The target is an AsnC family transcriptional regulator from Candidatus Woesearchaeota, possibly just one domain of it. The site is mostly a beta-strand surface with hydrophobic, polar and charged side chains, plus nearby loops. The binder is a nanobody.

Target: MTAAMHWGDPLISAFVLIAVRAGREKKVLNEIQGVKGIEFVNELYGEWDLIAKLEGEQLEAIDHIISDDIRTNPDVKLTSTMIVAR

Starting nanobody: QVQLVQSGGGLVQAGGSLRLSCAASVRDLILVEAGWYRQAPGKQRELVADIPLNGRTNYADSGKGRFTISRDNAKNTVYLQMNRLKPEDTAVYYCHAIILRGRVSEAWGQGTQVTVSS

Here is the predicted structure of the unmutated complex.
């Protein structure tokens, strides 16, 4: 076991592109930015409305955040995920 | 394919300053997250600093208080201002970014040598 100062040190990052209902970008951003495992959320200009960086110890944790905290939002239309493993 | 082009670096006396720059080769993209890593001879590459879209910077302890990361989104450029340099800051410095241009992808700069003499 590594030193205790490393608990929650994530092994996997994911970048999630999010399309939302028109005009709901800031609302959705505010609703998800405080979710545990989401490092940041930002508005985008262009085809996608938001991008979120997620961190977790395992892919299952990433999948749970996407399904339970992002896709459950009624204003979220689509998501697309890129996994970055280090 | 997007390239990250680094500039800056070189030889400086201890206590001196350097500014590193890293620019994306094209303008029609978003730097989702950008940062700097460094690698000294015989050591593993380590994070120095990063800056996501929201501007909330993160710094490794080794450079905290001496180094400042910043970005210019209009130029798709990220900078590392390094002050009060020490010989232990000697390393090759690499720019790193997560880029959105249609899709999300990862890019690394070519590396630049920083040498701090005592």
């Amino acid at each position: 076991m590594t030193a205790a100062m490393h608990w929650g040190d994530p092994l996997i990052s994911a970048f999630v592109l999010i399309a939302v209902r028109a005009g709901r970008e800031k609302k959705v951003l505010n609703e998800i930015q405080g979710v545990k495992g989401i490092e940041f959320v930002n508005e985008l200009y262009g085809e996608w409305d938001l991008i979120a960086k997620l961190e977790g110890e395992q892919l299952e944790a990433i999948d749970h955040i996407i399904s339970d905290d992002i896709r459950t939002n009624p204003d979220v239309k689509l998501t697309s995920t890129m996994i970055v493993a280090r | 394919q997007v390239q990250l082009v680094q500039s800056g670096g070189g030889l400086v006396q201890a206590g001196g300053s350097l500014r590193l720059s890293c620019a994306a080769s094209v303008r029609d993209l978003i730097l989702v997250e950008a940062g700097w890593y460094r690698q000294a001879p015989g050591k593993q590459r380590e994070l120095v600093a990063d800056i996501p879209l929201n501007g909330r910077t993160n710094y490794a302890d080794s450079g905290k208080g001496r180094f400042t990361i910043s970005r210019d989104n209009a130029k798709n450029t990220v900078y590392l201002q390094m002050n009060r340099l020490k010989p232990e800051d000697t390393a090759v410095y690499y720019c790193h970014a997560i880029i959105l241009r249609g899709r999300v992808s990862e890019a690394w700069g070519q590396g630049t040598q920083v040498t701090v003499s005592s």

Nothing here has been measured: the structures are computed, and so is every outcome. Numbering is sequential along each chain, with no antibody scheme. Substituted residues are the nanobody's, and the residues they contact are the target's. The starting design is the first running best.

In CDR1, Val32 rests on target Phe15, Phe40 and Ile51, and Glu33 forms a salt bridge with Lys53. In CDR3, Val104 meets Phe15, Leu17 and Met82. What does Val32Ile + Glu33Leu + Val104Ile do?

Prediction: The mutant is predicted to bind far more weakly, with no reliable pose. Leucine cannot keep the salt bridge, which may contribute.

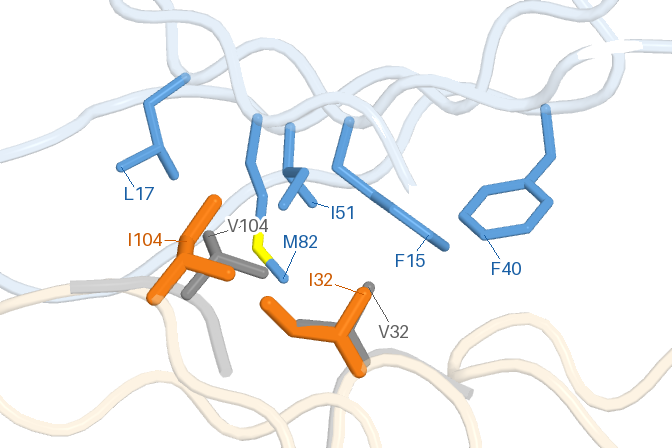
Val104Ile and Val32Ile near target Phe15, Leu17, Phe40, Ile51 and Met82, with old side chains gray, new ones orange and target residues blue. These views use one predicted model apiece and draw its polar contacts as dashes; the description keeps to bonds found in a majority of the models.

Ile98 in CDR3 also touches target Phe15. How does Val32Ile + Ile98Trp + Val104Ile fare?

Prediction: It is a better predicted binder and becomes the running best. Both new isoleucines keep the valines' contacts, while Trp98 reaches Val84 as well as Phe15. Larger side chains probably cover this hydrophobic patch more fully, though their separate contributions are unknown.

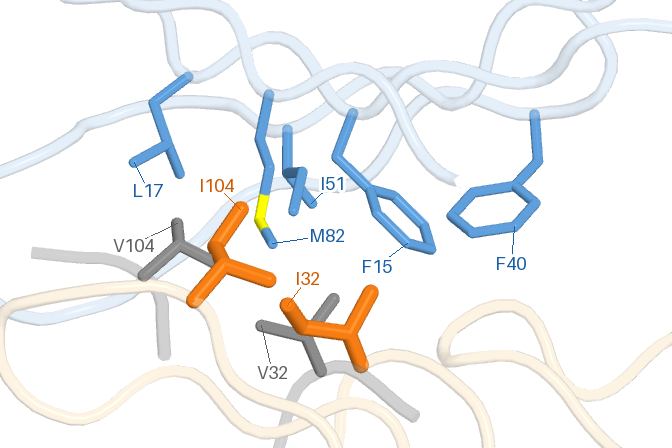
Val104Ile and Val32Ile beside target Phe15, Leu17, Phe40, Ile51 and Met82.

Glu33 pairs with target Lys53 while lying near the like-charged Glu39. In CDR2, Leu53 leans on Asn42, and Asn54 makes a backbone hydrogen bond with it. What about Glu33Tyr + Leu53Gln + Asn54Ser?

Prediction: These substitutions are expected to hurt badly, and no dependable complex emerges. Losing the salt bridge may outweigh any relief from repulsion by Glu39.

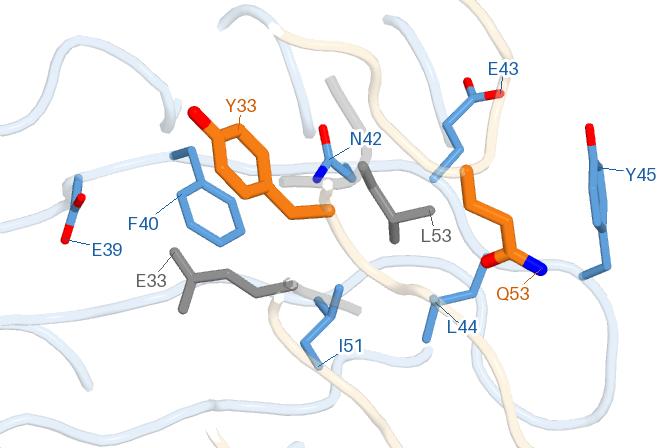
Glu33Tyr and Leu53Gln with target Glu39, Phe40, Asn42 and their neighbors.

Pro52 in CDR2 sits against target Phe40, Asn54 bonds to Asn42, and Ile104 touches Phe15, Leu17 and Met82. What follows from Pro52Lys + Asn54Ser + Ile104Leu?

Prediction: The mutant is a poorer predicted binder. Lys52 keeps Phe40 and gains a salt bridge with Glu39, and Trp98 picks up Met82. However, Ser54 only grazes Asn42, and Leu104 trades Leu17 for Ile51. The gains apparently do not cover these losses.

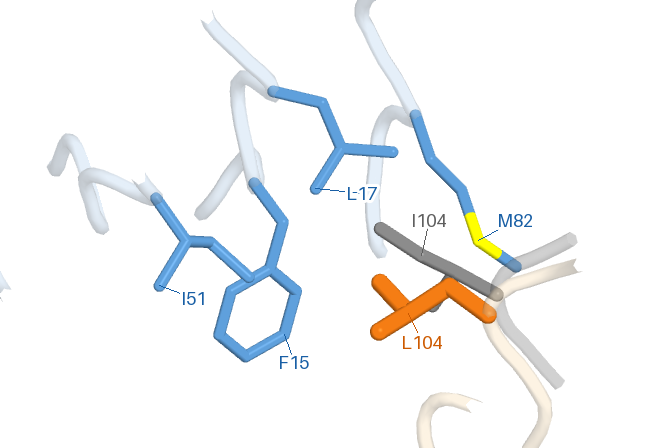
Ile104Leu among target Phe15, Leu17, Ile51 and Met82.

Leu100 in CDR3 covers target Leu17 and Leu44, Ile104 shares Leu17, and Leu53 touches Asn42. How does Leu53Met + Leu100Trp + Ile104Ala compare?

Prediction: It is predicted to be strongly deleterious, leaving the pose uncertain. Alanine may leave a hydrophobic gap, and tryptophan may crowd its surroundings.

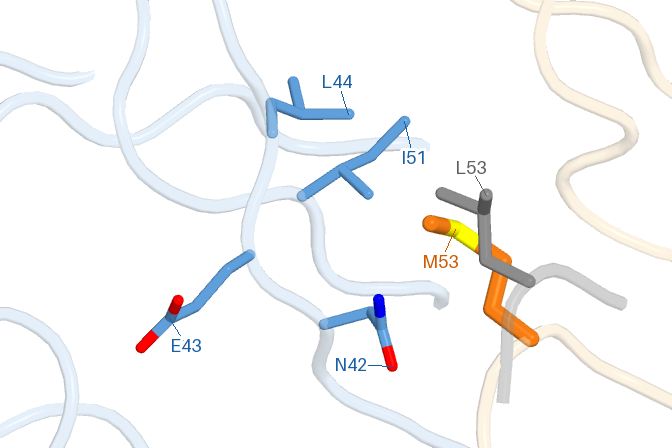
Leu53Met near target Asn42, Glu43, Leu44 and Ile51.

Ile32 and Trp98 both contact target Phe15, and Glu33 pairs with Lys53. What is the effect of Ile32Leu + Glu33Asp + Trp98Asn?

Prediction: Predicted binding is much weaker, and the nanobody cannot be placed reliably. Aspartate keeps the charge but has less reach, while asparagine offers little of tryptophan's nonpolar surface. Either could matter.

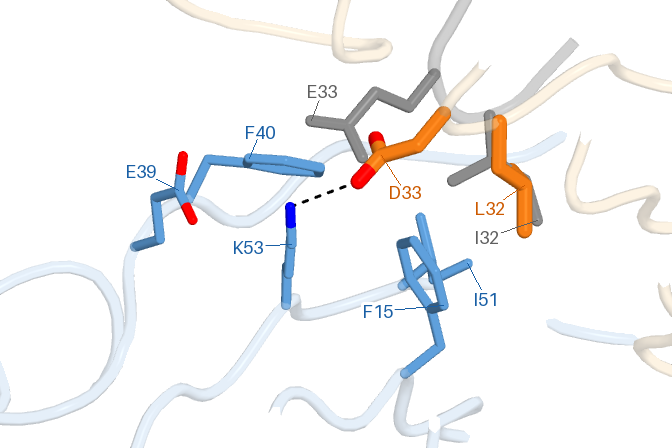
Glu33Asp and Ile32Leu with target Phe15, Glu39, Phe40, Ile51 and Lys53.

With Ile32 on target Phe15, Phe40 and Ile51, and Glu33 bridging to Lys53, what does Ile32Val + Glu33Leu do?

Prediction: It is expected to hurt. Val32 keeps the same partners, and Leu33 lies against Phe40 and Lys53 without a salt bridge. This suggests that nonpolar contact does not replace the charge pair, although the smaller valine may also cost something.

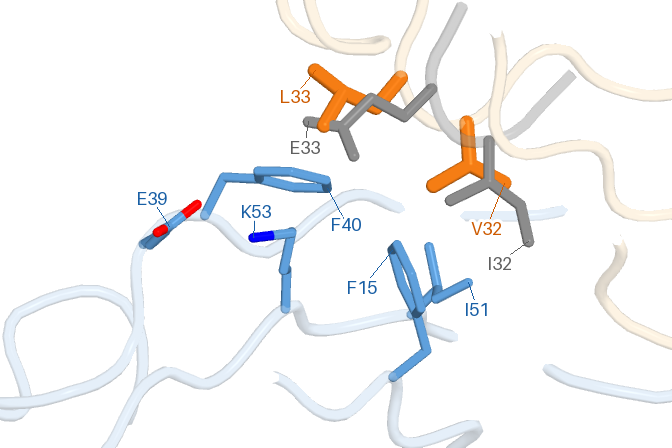
Ile32Val and Glu33Leu beside target Phe15, Glu39, Phe40, Ile51 and Lys53.

Ile30 in CDR1 touches target Leu44, and Ile32 occupies the patch around Phe15. How does Ile30Asn + Ile32Leu fare?

Prediction: It is a far poorer predicted binder, without a trustworthy pose. Both mutants carrying Leu32 have now lost their pose, hinting that branching close to the backbone, as in isoleucine and valine, suits this spot.

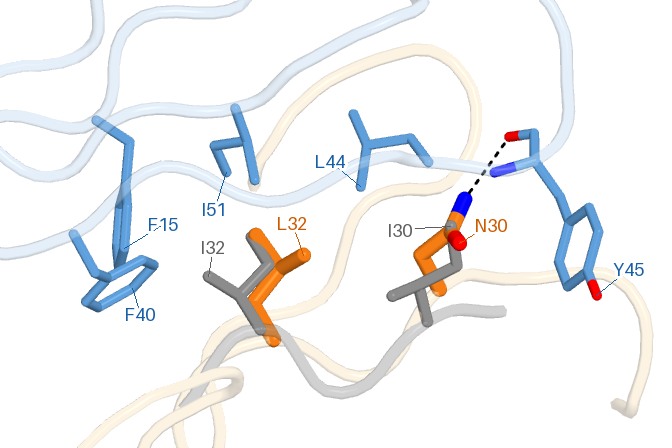
Ile32Leu and Ile30Asn near target Phe15, Phe40, Leu44, Tyr45 and Ile51.

Ile32 and Ile104 share target Phe15, whereas Gly102 in CDR3 has no lasting contact. What about Ile32Phe + Gly102His + Ile104Pro?

Prediction: The combination is expected to hurt greatly and yields no convincing complex. Phenylalanine may be too bulky, and replacing glycine while adding proline could distort CDR3.

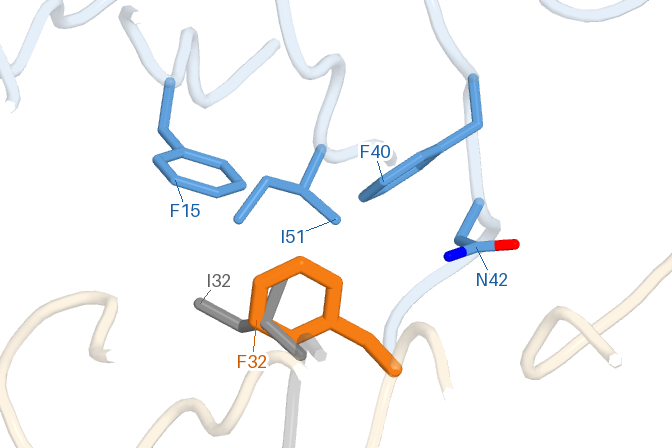
Ile32Phe with target Phe15, Phe40, Asn42 and Ile51.

Leu100 lies on target Leu17 and Leu44, while Gly102 has no steady partner. What comes of Leu100Ile + Gly102Arg?

Prediction: It is predicted to bind far more weakly, and its placement is unresolved. Glycine allows backbone angles that other residues resist, so the loop may need it, but the changed branching at 100 could equally be responsible.

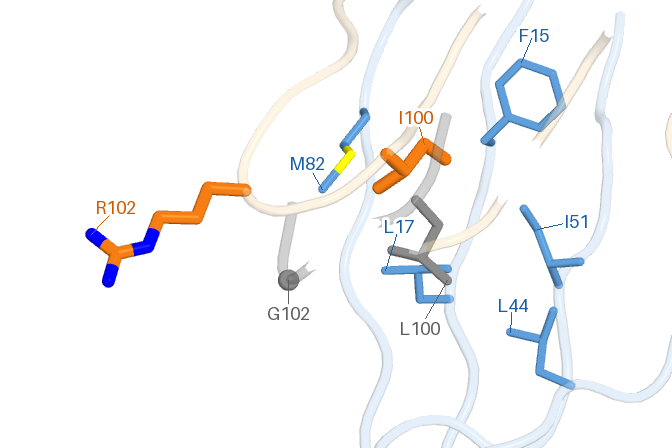
Leu100Ile and Gly102Arg near target Phe15, Leu17, Leu44, Ile51 and Met82.

Leu53 touches target Asn42, Leu100 touches Leu17 and Leu44, and Arg56 in CDR2 makes no stable contact. How does Leu53Asp + Arg56Lys + Leu100Phe compare?

Prediction: It is predicted to be strongly deleterious. Asp53 and Phe100 keep their predecessors' partners, and Lys56 stays free. Nanobody Glu33, Trp98 and Ile104 even add Phe40, Met82 and Ile51, respectively, so the contacts do not explain the drop.

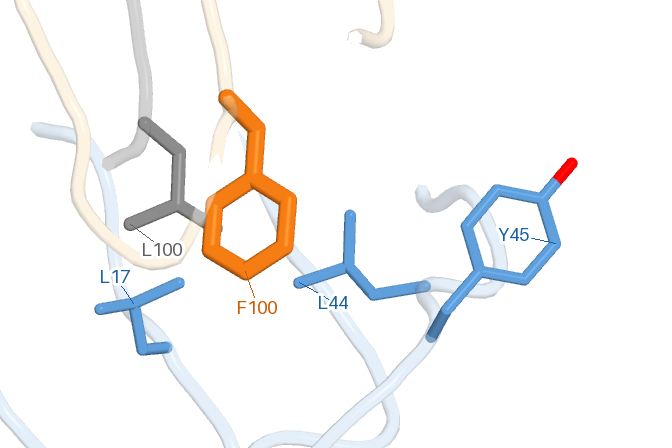
Leu100Phe beside target Leu17, Leu44 and Tyr45.

Ile30 meets target Leu44, Ile32 meets Phe15, Phe40 and Ile51, and Leu53 meets Asn42. What does Ile30Leu + Ile32Asn + Leu53Ile do?

Prediction: Predicted binding falls sharply, with no credible pose. A likely cause is Asn32, whose amide would find few hydrogen-bond partners among nonpolar side chains.

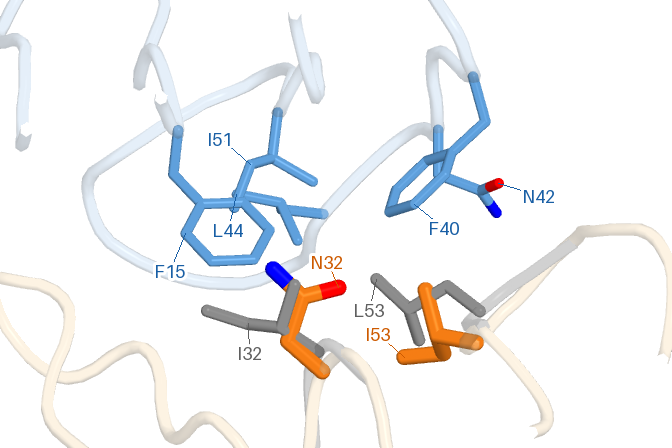
Ile32Asn and Leu53Ile, laid onto the earlier design's pose, with target Phe15, Phe40, Asn42, Leu44 and Ile51.

Ile30 rests on target Leu44, and Asn54 has its backbone hydrogen bond with Asn42. What is the effect of Ile30Phe + Asn54Arg?

Prediction: The mutant is predicted to bind more weakly. Phe30 keeps Leu44, while Arg54 lies along Phe40 and Asn42 and hydrogen-bonds to the Val41 backbone. Nanobody Glu33 and Leu53 gain contacts, but Pro52 loses Phe40. The bulkier residues may disturb how the loops sit.

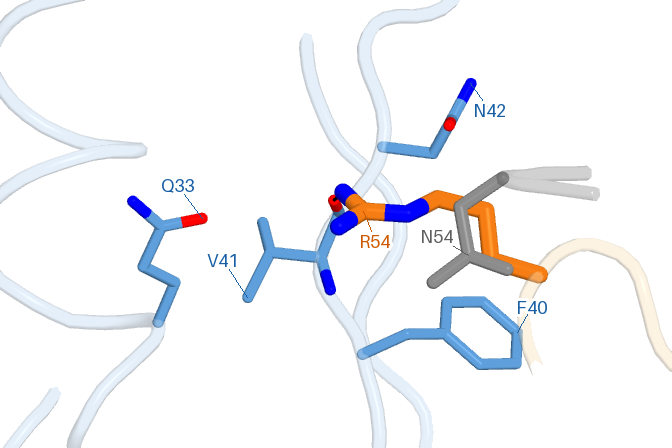
Asn54Arg with target Gln33, Phe40, Val41 and Asn42.

Asn54 bonds to target Asn42, and Ile104 contacts Phe15, Leu17 and Met82. How does Asn54Lys + Ile104Val fare?

Prediction: It is a much poorer predicted binder whose pose is in doubt. Val104 made those same contacts in the starting design, so suspicion leans toward the long, positive Lys54.

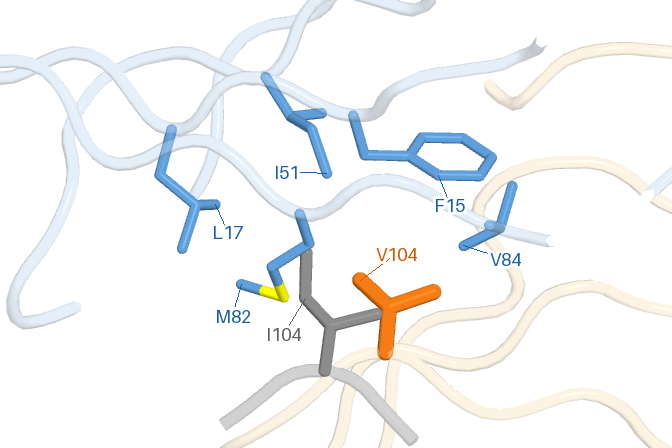
Ile104Val among target Phe15, Leu17, Ile51, Met82 and Val84.

Given Ile30 on target Leu44 and Ile104 on Phe15, Leu17 and Met82, what about Ile30Val + Ile104Glu?

Prediction: The pair is expected to hurt severely, and no reliable arrangement is found. Glu104 would probably bury a charge against a hydrophobic surface.

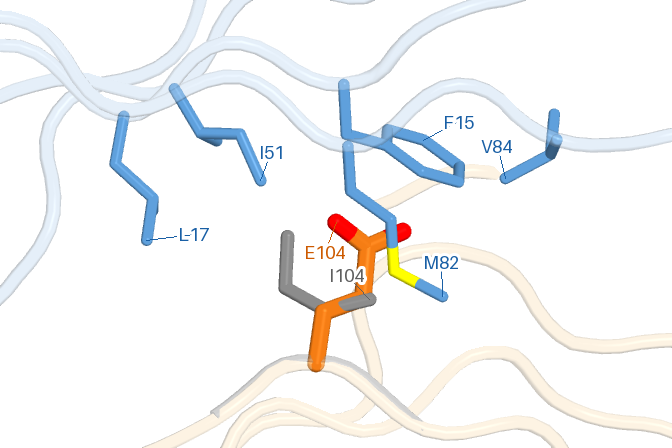
Ile104Glu, laid onto the earlier design's pose, near target Phe15, Leu17, Ile51, Met82 and Val84.

Neither Leu29 in CDR1 nor Asp50 in CDR2 touches the target consistently. What does Leu29Ala + Asp50Leu do?

Prediction: It is predicted to be beneficial and becomes the running best. Neither new residue makes a steady contact, so the contacts offer no explanation. An indirect effect on loop shape is possible.

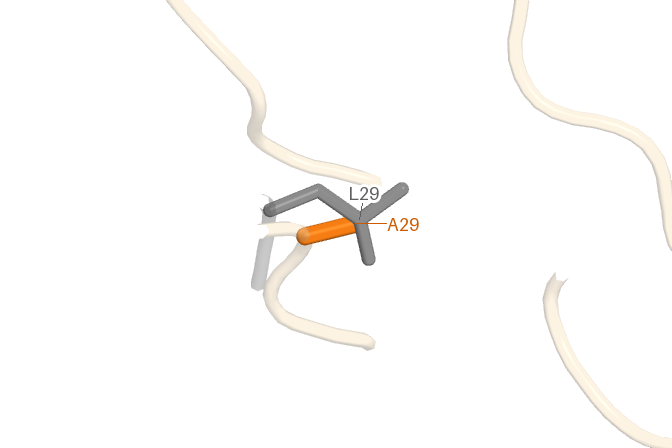
Leu29Ala, with no target residue close enough to be drawn.

Ile30 touches target Leu44, and Pro52 touches Phe40. Asn54 now also meets Phe40, alongside its bond to Asn42. How does Ile30Val + Pro52Ile + Asn54Asp compare?

Prediction: It is predicted to bind more tightly and becomes the running best. The pose shifts: Val30 hardly reaches Leu44, Ile52 keeps Phe40, and nanobody Glu33 gains Phe40. Asp54 lies against Asn42 and hydrogen-bonds to it. A short carboxylate plausibly suits that amide, though no substitution can be credited alone.

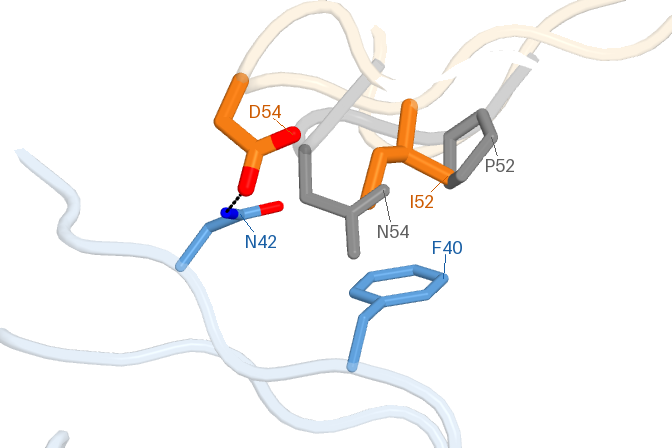
Asn54Asp and Pro52Ile beside target Phe40 and Asn42.

This mutant is the best overall, with a confidently modelled interface and far tighter predicted binding than the start. It carries Leu29Ala + Ile30Val + Val32Ile + Asp50Leu + Pro52Ile + Asn54Asp + Ile98Trp + Val104Ile.

Final nanobody: QVQLVQSGGGLVQAGGSLRLSCAASVRDAVLIEAGWYRQAPGKQRELVALIILDGRTNYADSGKGRFTISRDNAKNTVYLQMNRLKPEDTAVYYCHAWILRGRISEAWGQGTQVTVSS

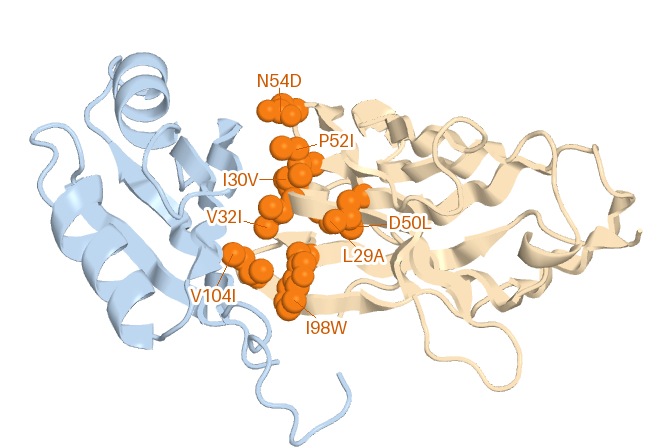
The whole final complex, with the target pale blue, the nanobody pale orange and side chains that differ from the start as orange spheres.

For this target, the predictions favor a closely fitted hydrophobic center. Nanobody Ile32, Trp98 and Ile104 converge on target Phe15, while Leu100 covers Leu17 and Leu44, and Ile52 rests on Phe40. Around this center, they favor Glu33 pairing with target Lys53, and Leu53 and a short hydrogen-bonding Asp54 meeting Asn42. Nanobody Glu106 also forms a salt bridge with target Arg86, although that position was never varied.

The predictions disfavor polar or charged side chains at nanobody positions 32, 98 and 104, long positive ones at 54, and replacement of Glu33, Leu53, Leu100 or Gly102. Even swaps between leucine and isoleucine appear risky. Because substitutions always came in groups, these preferences for single positions remain inferences.